Nanobody mutations against a Toxocara canis exoribonuclease domain

The nanobody covers one face of a helix near the target's C-terminus, together with adjoining strands and loops, a surface that mixes hydrophobic side chains with lysines. The target is the exoribonuclease phosphorolytic domain-containing protein of Toxocara canis, possibly a single domain of it. All structures here are computed, and every statement about binding comes from a prediction rather than a measurement.

Target sequence: MQVQVVGVSGLSHIIESALRAIIALEQLSKMQVDVEVTVLQDDGGVLAAALMCSSLALCNAGIQTLDLCVAAHVIITEDDQLKLDASSSEQRGCASVTVALMPSLKQNVCCEHSGVATLNQFKNALSLAAKSALYLWPVLKNAISQES

Starting nanobody: EVQLVESGGGLVQPGGSLRLSCAASGVTDDDYGMGWFRQAPGKGREFVATHFRIGDYERTNYADSVKGRFTISRDNAGNSVYLQMNSLRAEDTAVYYCLFQALGDGDYPYAYDYWGQGTQVTVSS

Predicted starting complex, target first:
């Protein structure tokens, strides 16, 4: 096991799988990567935030990755409305989707669904999540530049 | 092909205001992102503000250093974005670049980044 995530109950395996897909294979064969995720305030969308923060932390630690990770979280309300970046109170009782992807490689690294939704609702939520995640890409690139 | 023209830079005293404009031509997609980044001498390019639209959903994001002072906006025609900069400080001195991010259509979208040539903002007494 070359990637281990701690500090986020119930999400560790999802984050570990995504980070293994992001880290260059040469790095995985040479080292153990341990990521500790601390949630200071759960305001919804913890998985998406954890994935992006973990990706940035890998870059800041000098671990070679194939790409950055961008992510977004969308809920589907009972009245069939989509909401981006909903709070944890808004998310209660709603279906939701979290998407994470490597934007330059055009690859999904995480697609998690919770709650009950139709196929069309799921497709619409995925589209919104993927597009909104892509708009974060310039911001994340710049965050790495600022830390150096 | 997307072309970006920035304008509105200049010299201003601390506490003053400027409004930057970025006109985009060649934009055909309804879903896109636009924004402002800046680069001070000897530093990397810093995120300032972004605005995006995906169908009926719009989102605006600001860097913490400019929240409450800067406002990104867009004209009704949709091809120009503005940055209203109020309460300017010396640390806001930089070349300001317009960003346009177009999404490729298809089953799995990806983005193209287009940058303007920049406009100088200098905050000095």
């Amino acid at each position: 096991m070359q990637v281990q995530v701690v500090g986020v109950s119930g999400l560790s395996h999802i984050i570990e799988s995504a980070l293994r897909a992001i880290i260059a294979l040469e790095q995985l064969s040479k080292m153990q990567v341990d990521v500790e995720v601390t949630v200071l305030q759960d305001d919804g969308g913890v998985l998406a935030a954890a994935l992006m923060c973990s990706s940035l932390a890998l870059c800041n630690a000098g671990i070679q990755t194939l790409d950055l990770c961008v992510a977004a979280h969308v809920i589907i309300t009972e009245d069939d409305q989509l909401k981006l970046d909903a709070s944890s109170s808004e998310q209660r009782g709603c279906a939701s989707v979290t998407v994470a992807l490597m934007p330059s490689l055009k690859q999904n690294v995480c697609c998690e669904h919770s709650g009950v939704a139709t196929l069309n609702q799921f497709k619409n939520a995925l589209s919104l999540a993927a597009k909104s995640a892509l708009y974060l890409w310039p911001v994340l690139k710049n965050a790495i530049s600022q830390e150096s | 092909e997307v072309q970006l023209v920035e304008s509105g830079g200049g010299l201003v005293q601390p506490g003053g205001s400027l409004r930057l404009s970025c006109a985009a031509s060649g934009v055909t997609d309804d879903d896109y992102g636009m924004g402002w980044f800046r680069q001070a001498p000897g530093k990397g390019r810093e995120f300032v503000a972004t605005h995006f639209r995906i169908g009926d959903y719009e989102r605006t994001n600001y860097a913490d250093s400019v929240k409450g002072r800067f406002t990104i906006s867009r004209d009704n025609a949709g091809n120009s974005v503005y940055l209203q900069m109020n309460s300017l400080r010396a640390e806001d001195t930089a070349v300001y670049y317009c960003l346009f991010q177009a999404l490729g259509d298809g089953d799995y979208p990806y983005a193209y980044d287009y940058w303007g040539q920049g406009t100088q903002v200098t905050v000095s007494s």

Residues are numbered sequentially along each chain, without an antibody numbering scheme. Mutations are always in the binder, and each mutant is built on and compared with the running best, initially the starting nanobody.

1. Asp113 to Glu, in CDR3, makes predicted binding much stronger. Both acids form a salt bridge with target Lys141, but glutamate also packs against target Pro138. Its extra methylene probably lets it reach the lysine while lying along the helix. Binder Tyr57 and Gln101 lose hydrogen bonds to the target backbone, yet this mutant becomes the running best.

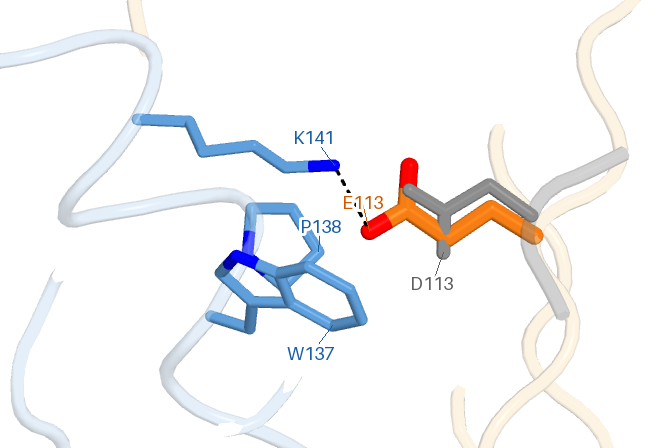
Asp113 to Glu beside target Trp137, Pro138 and Lys141, with the old side chain gray, the new one orange and target residues blue. Here and below, any dashes link polar atoms that lie close in one sampled model; a bond that most other predictions lack is treated as absent in the text.

2. Leu99 to Ala, Tyr108 to Arg, Tyr110 to Asp and Ala111 to Val together rank far lower, and no reliable pose emerges. In the running best, Leu99 rests on target Pro138, both tyrosines lie against target Lys106, and Ala111 grazes target Trp137. Removing so much nonpolar surface from CDR3 may be responsible, but the mutations cannot be judged separately.

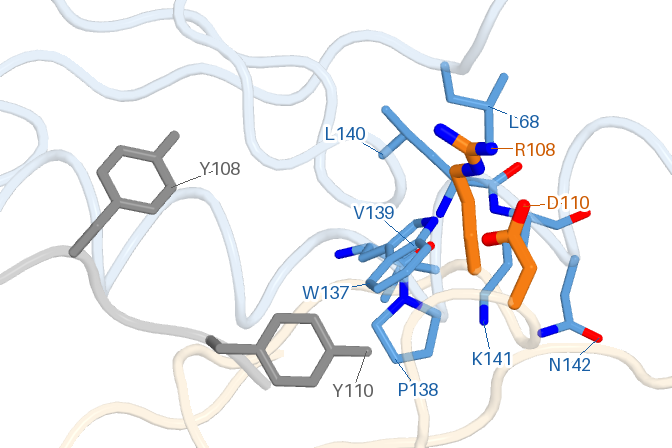
Tyr108 to Arg and Tyr110 to Asp, overlaid on the earlier design's pose, with target Trp137, Pro138 and Lys141.

3. With Gly33 to Ser, Tyr57 to Phe, Pro109 to Ser and Glu113 to Asp, predicted affinity falls sharply. Ser33 packs on target Tyr135, and Phe57 keeps the contacts with target Leu82 and Leu128. Ser109, however, gives up proline's packing on target Lys131 and Leu134, and Asp113 no longer touches target Pro138. The return to aspartate reverses the gain of mutant 1 and plausibly explains part of the fall.

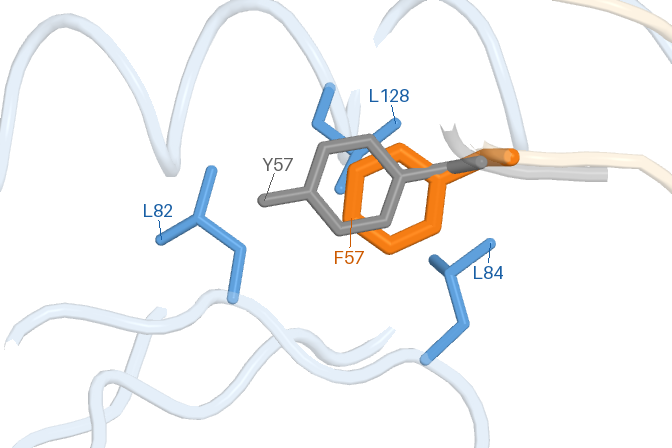
Tyr57 to Phe with target Leu82, Leu84 and Leu128.

4. Phe52 to Tyr, in CDR2, leaves predicted binding about the same. The ring stays against target Ser132 and Tyr135, and the new hydroxyl hydrogen-bonds to Ser132. Contact with target Leu84 disappears, as does the salt bridge from binder Asp31 to target Lys131, so gains and losses may cancel. The running best is unchanged.

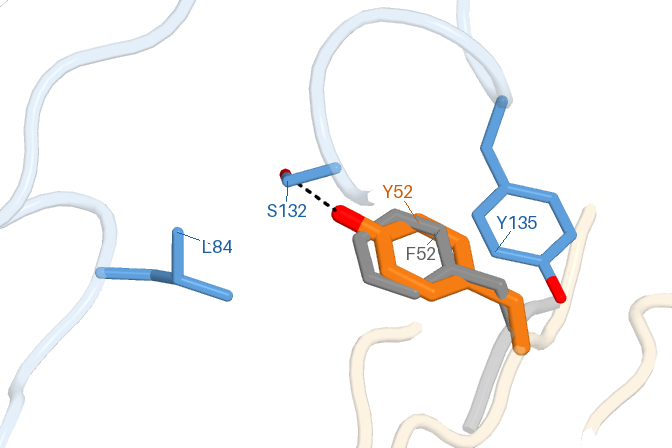
Phe52 to Tyr with target Leu84, Ser132 and Tyr135.

5. Gly104 to Asp, in CDR3, ranks level with the running best and is not kept. Glycine has no consistent target contact, and aspartate only brushes target Lys106, without a salt bridge. Binder Tyr108 adds contacts with target Gln107 and Asn108, to no evident benefit.

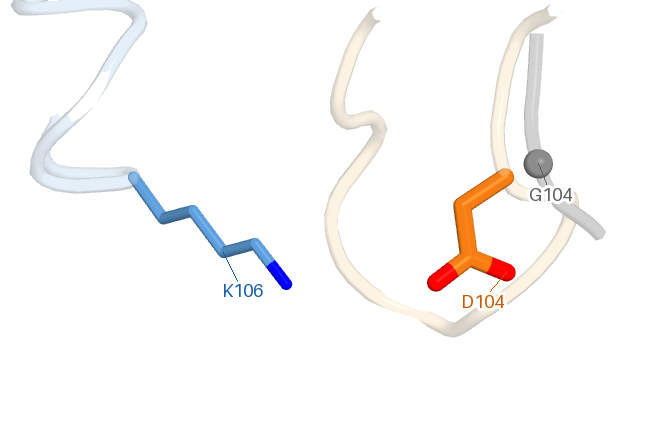
Gly104 to Asp with target Lys106.

6. Combining Asp29 to Ser, Phe52 to Tyr, Gly104 to Asp and Ala111 to Leu raises predicted affinity. Where alanine only grazed target Trp137, Leu111 packs against target Leu134, Tyr135 and Pro138. Tyr52 again hydrogen-bonds to target Ser132, while Ser29 and Asp104 make no lasting contact. Binder Asp105 gains a salt bridge with target Lys131, and Glu113 slips off target Pro138. The mutations at 52 and 104 are neutral alone, so better hydrophobic filling by Leu111 is a plausible cause, though it is not tested separately. All four carry forward in the new running best.

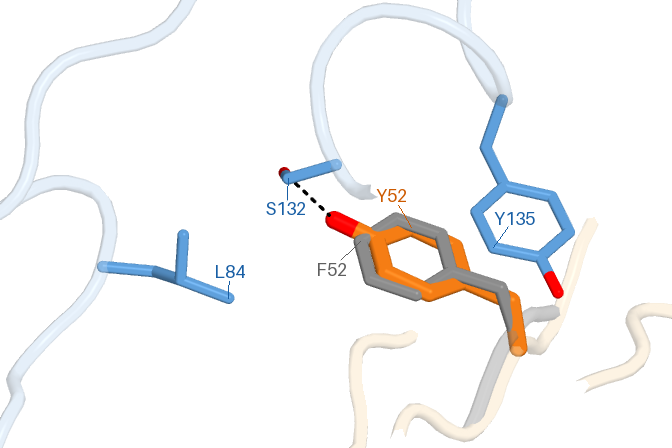
Phe52 to Tyr in this combination, with target Leu84, Ser132 and Tyr135.

7. Tyr108 to Pro underperforms in silico. The tyrosine lies along target Lys106, Gln107 and Asn108 and hydrogen-bonds with Asn108, including its backbone. Proline retains only the Lys106 contact, probably because it lacks both the reach and the hydroxyl needed along this strand.

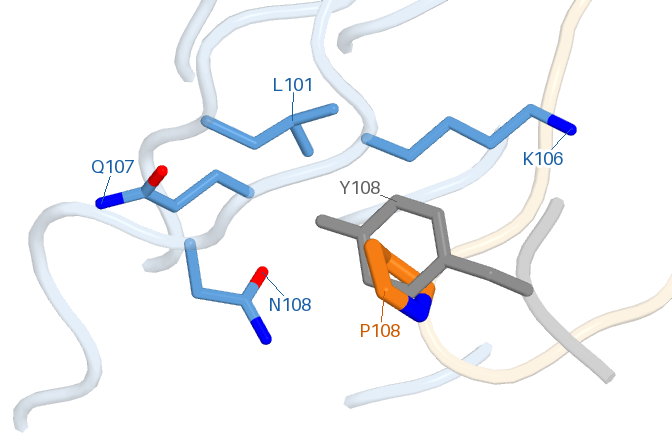
Tyr108 to Pro with target Leu101, Lys106, Gln107 and Asn108.

8. Tyr110 to Arg makes predicted binding much weaker. Tyrosine packs on target Lys106 and Trp137, whereas arginine loses the tryptophan and brings its positive charge close to the lysine. Repulsion probably adds to the cost of the lost aromatic contact.

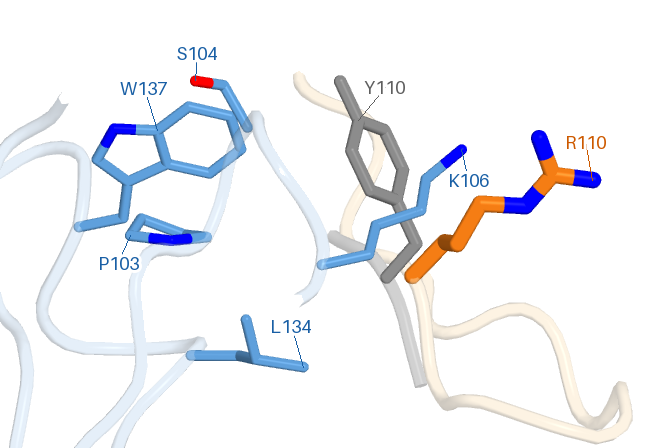
Tyr110 to Arg with target Lys106, Leu134 and Trp137.

9. The mutant carrying Arg53 to Lys, Tyr110 to Phe, Leu111 to Met and Glu113 to Gln ranks far lower. Position 53 scarcely meets target Tyr135 with either residue. Phe110 loses target Trp137, and Met111 trades target Pro138 for Trp137. Neutral Gln113 packs on Pro138 but forms no salt bridge with target Lys141. The lost charge pair is a likely contributor, although these conservative mutations are not separated.

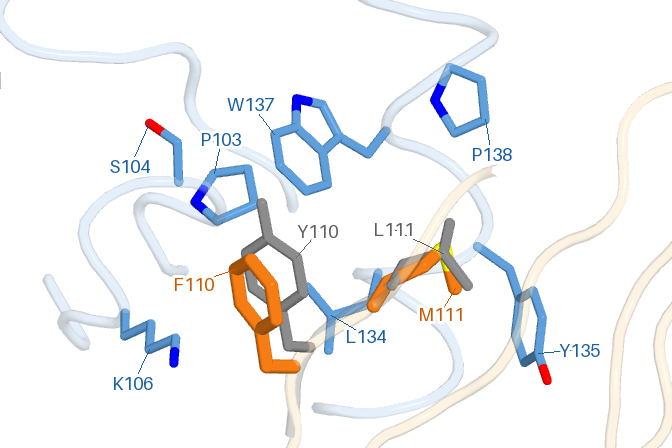
Leu111 to Met and Tyr110 to Phe with target Lys106, Leu134, Tyr135, Trp137 and Pro138.

10. Ile54 to Val, in CDR2, has little effect on predicted affinity and is not adopted. Valine still packs on target Leu128, Lys131 and Tyr135, losing only Ser132. The hydrogen bonds from binder Tyr52 to target Ser132 and from binder Arg45 to target Asn142 also vanish, which suggests that neither is essential.

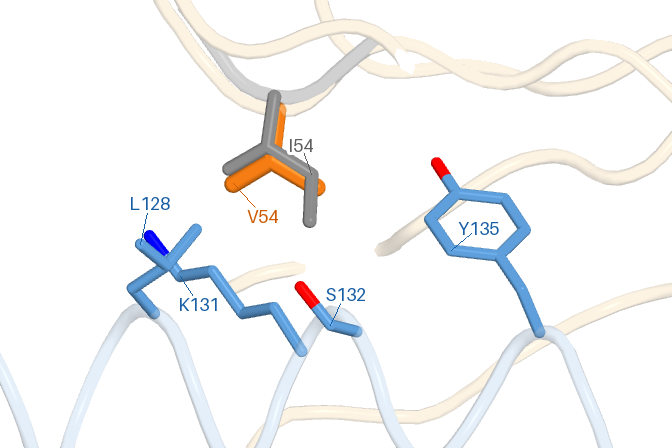
Ile54 to Val with target Leu128, Lys131, Ser132 and Tyr135.

11. Arg59 to Gly, Leu99 to Val, Asp105 to Glu and Pro109 to Ala underperform heavily in silico, leaving the nanobody without a dependable placement. In the running best, Arg59 and Asp105 form salt bridges with target Asp85 and Lys131, while Leu99 and Pro109 pack on target Pro138 and Leu134. With several parts of the interface altered at once, this mutant cannot show which matters most.

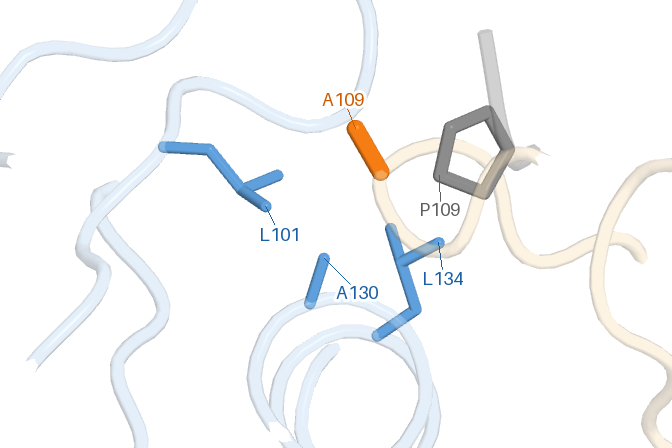
Pro109 to Ala, overlaid on the earlier design's pose, with target Leu101, Ala130 and Leu134.

12. Tyr108 to Val lowers predicted affinity. Like proline, valine touches target Lys106 but loses the packing on target Gln107 and Asn108 and the hydrogen bonding. The agreement suggests that a small nonpolar side chain cannot replace the long, polar-tipped ring.

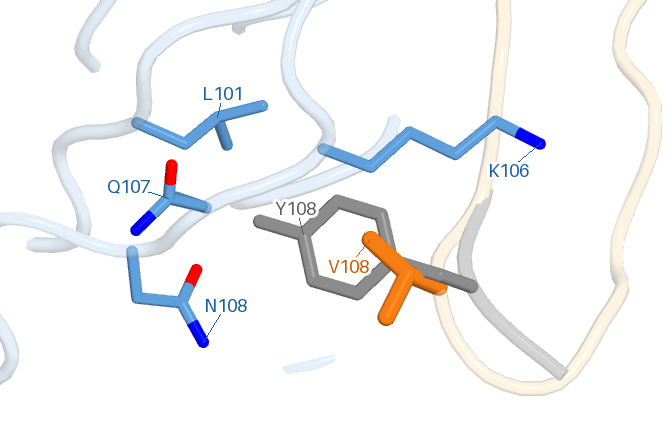
Tyr108 to Val with target Leu101, Lys106, Gln107 and Asn108.

13. For Asp31 to Ile, in CDR1, predicted binding is far weaker, and the model settles on no trustworthy pose. Aspartate forms a salt bridge with target Lys131, which isoleucine cannot do. Mutant 4 loses that bridge without penalty, so placing a branched hydrophobic group at this polar site may also matter.

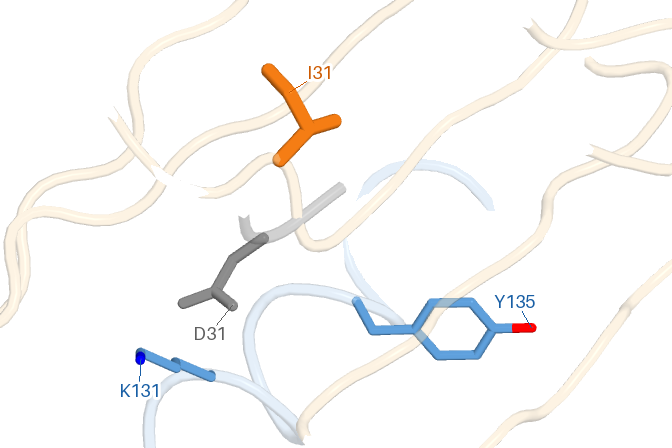
Asp31 to Ile with target Lys131 and Tyr135.

14. Leu99 to Val alone ranks far lower. Leucine packs on target Pro138, but the shorter valine makes no stable target contact. Binder Tyr32, Phe37 and Arg45 also lose contacts with target Tyr135, Val139 and Asn142, respectively, suggesting that leucine helps seat the nanobody on the helix. Shortening this side chain could likewise account for much of the decline in mutants 2 and 11.

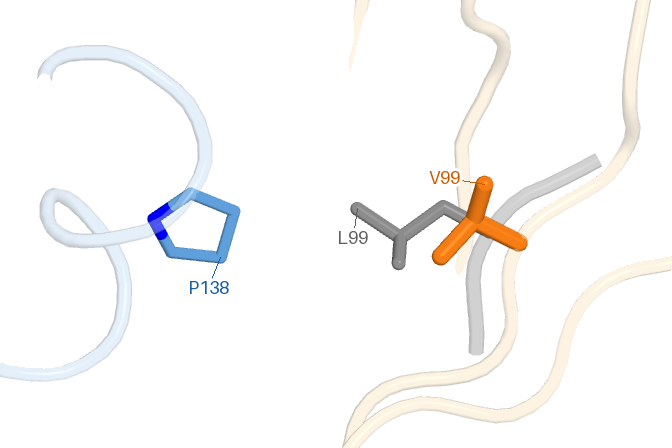
Leu99 to Val with target Pro138.

15. Tyr57 to Trp, in CDR2, weakens predicted binding. Tyrosine packs on target Leu82 and Leu128, and tryptophan keeps only Leu128. Binder Tyr52 also stops packing on target Ser132, so the larger ring may disturb the fit of the loop.

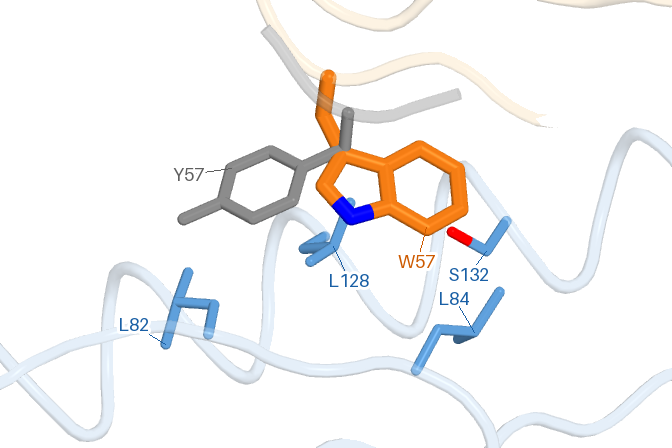
Tyr57 to Trp with target Leu82, Leu84, Leu128 and Ser132.

16. Tyr57 to Leu performs on a par with the running best in silico and does not replace it. Leucine also keeps target Leu128 and loses Leu82. That loss therefore seems tolerable, and tryptophan's penalty more likely reflects its bulk.

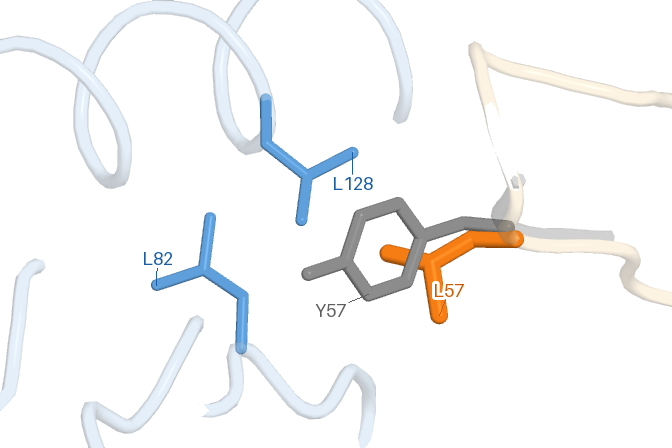
Tyr57 to Leu with target Leu82 and Leu128.

17. With Gly33 to Thr, Tyr108 to Asp, Tyr110 to Val and Leu111 to Gly, predicted affinity falls. Asp108 loses steady contact with the target, and Val110 and Gly111 only skim the helix near target Leu134. Thr33 and binder Thr50 gain contacts with target Tyr135, which may partly compensate. The contacts do not explain why such extensive losses cost less than Tyr110 to Arg alone.

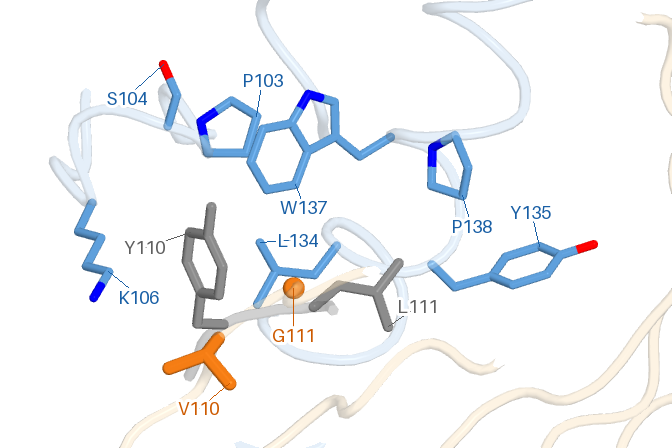
Tyr110 to Val and Leu111 to Gly with target Lys106, Leu134, Tyr135, Trp137 and Pro138.

The best design overall is mutant 6, which carries Asp29 to Ser, Phe52 to Tyr, Gly104 to Asp, Ala111 to Leu and Asp113 to Glu. It ranks far higher than the starting nanobody, and its interface is predicted with confidence.

Final nanobody: EVQLVESGGGLVQPGGSLRLSCAASGVTSDDYGMGWFRQAPGKGREFVATHYRIGDYERTNYADSVKGRFTISRDNAGNSVYLQMNSLRAEDTAVYYCLFQALDDGDYPYLYEYWGQGTQVTVSS

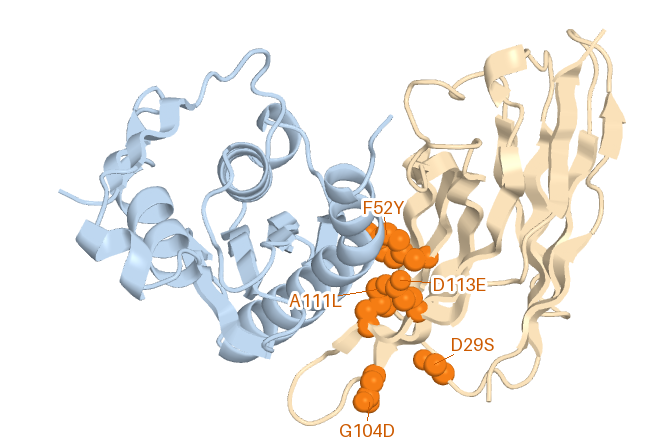
The final complex, with the target pale blue, the binder pale orange and side chains that differ from the start as orange spheres.

The predictions favor a binder that covers the target helix around Leu134, Tyr135 and Pro138 with hydrophobic side chains, notably leucine at binder position 99 and probably at 111. They also favor acids facing the helix's lysines: Glu113, in preference to aspartate, at target Lys141, and Asp31 at target Lys131, which binder Asp105 also meets. Tyrosines suit binder positions 108 and 110, the first along target Lys106 to Asn108 and the second against target Lys106 and Trp137. CDR2 is more permissive, accepting Phe or Tyr at 52, Ile or Val at 54, and Tyr or Leu at 57. The changes to avoid, on these predictions, are a shorter side chain at 99, small nonpolar residues at 108, a positive charge at 110, isoleucine at 31 and tryptophan at 57.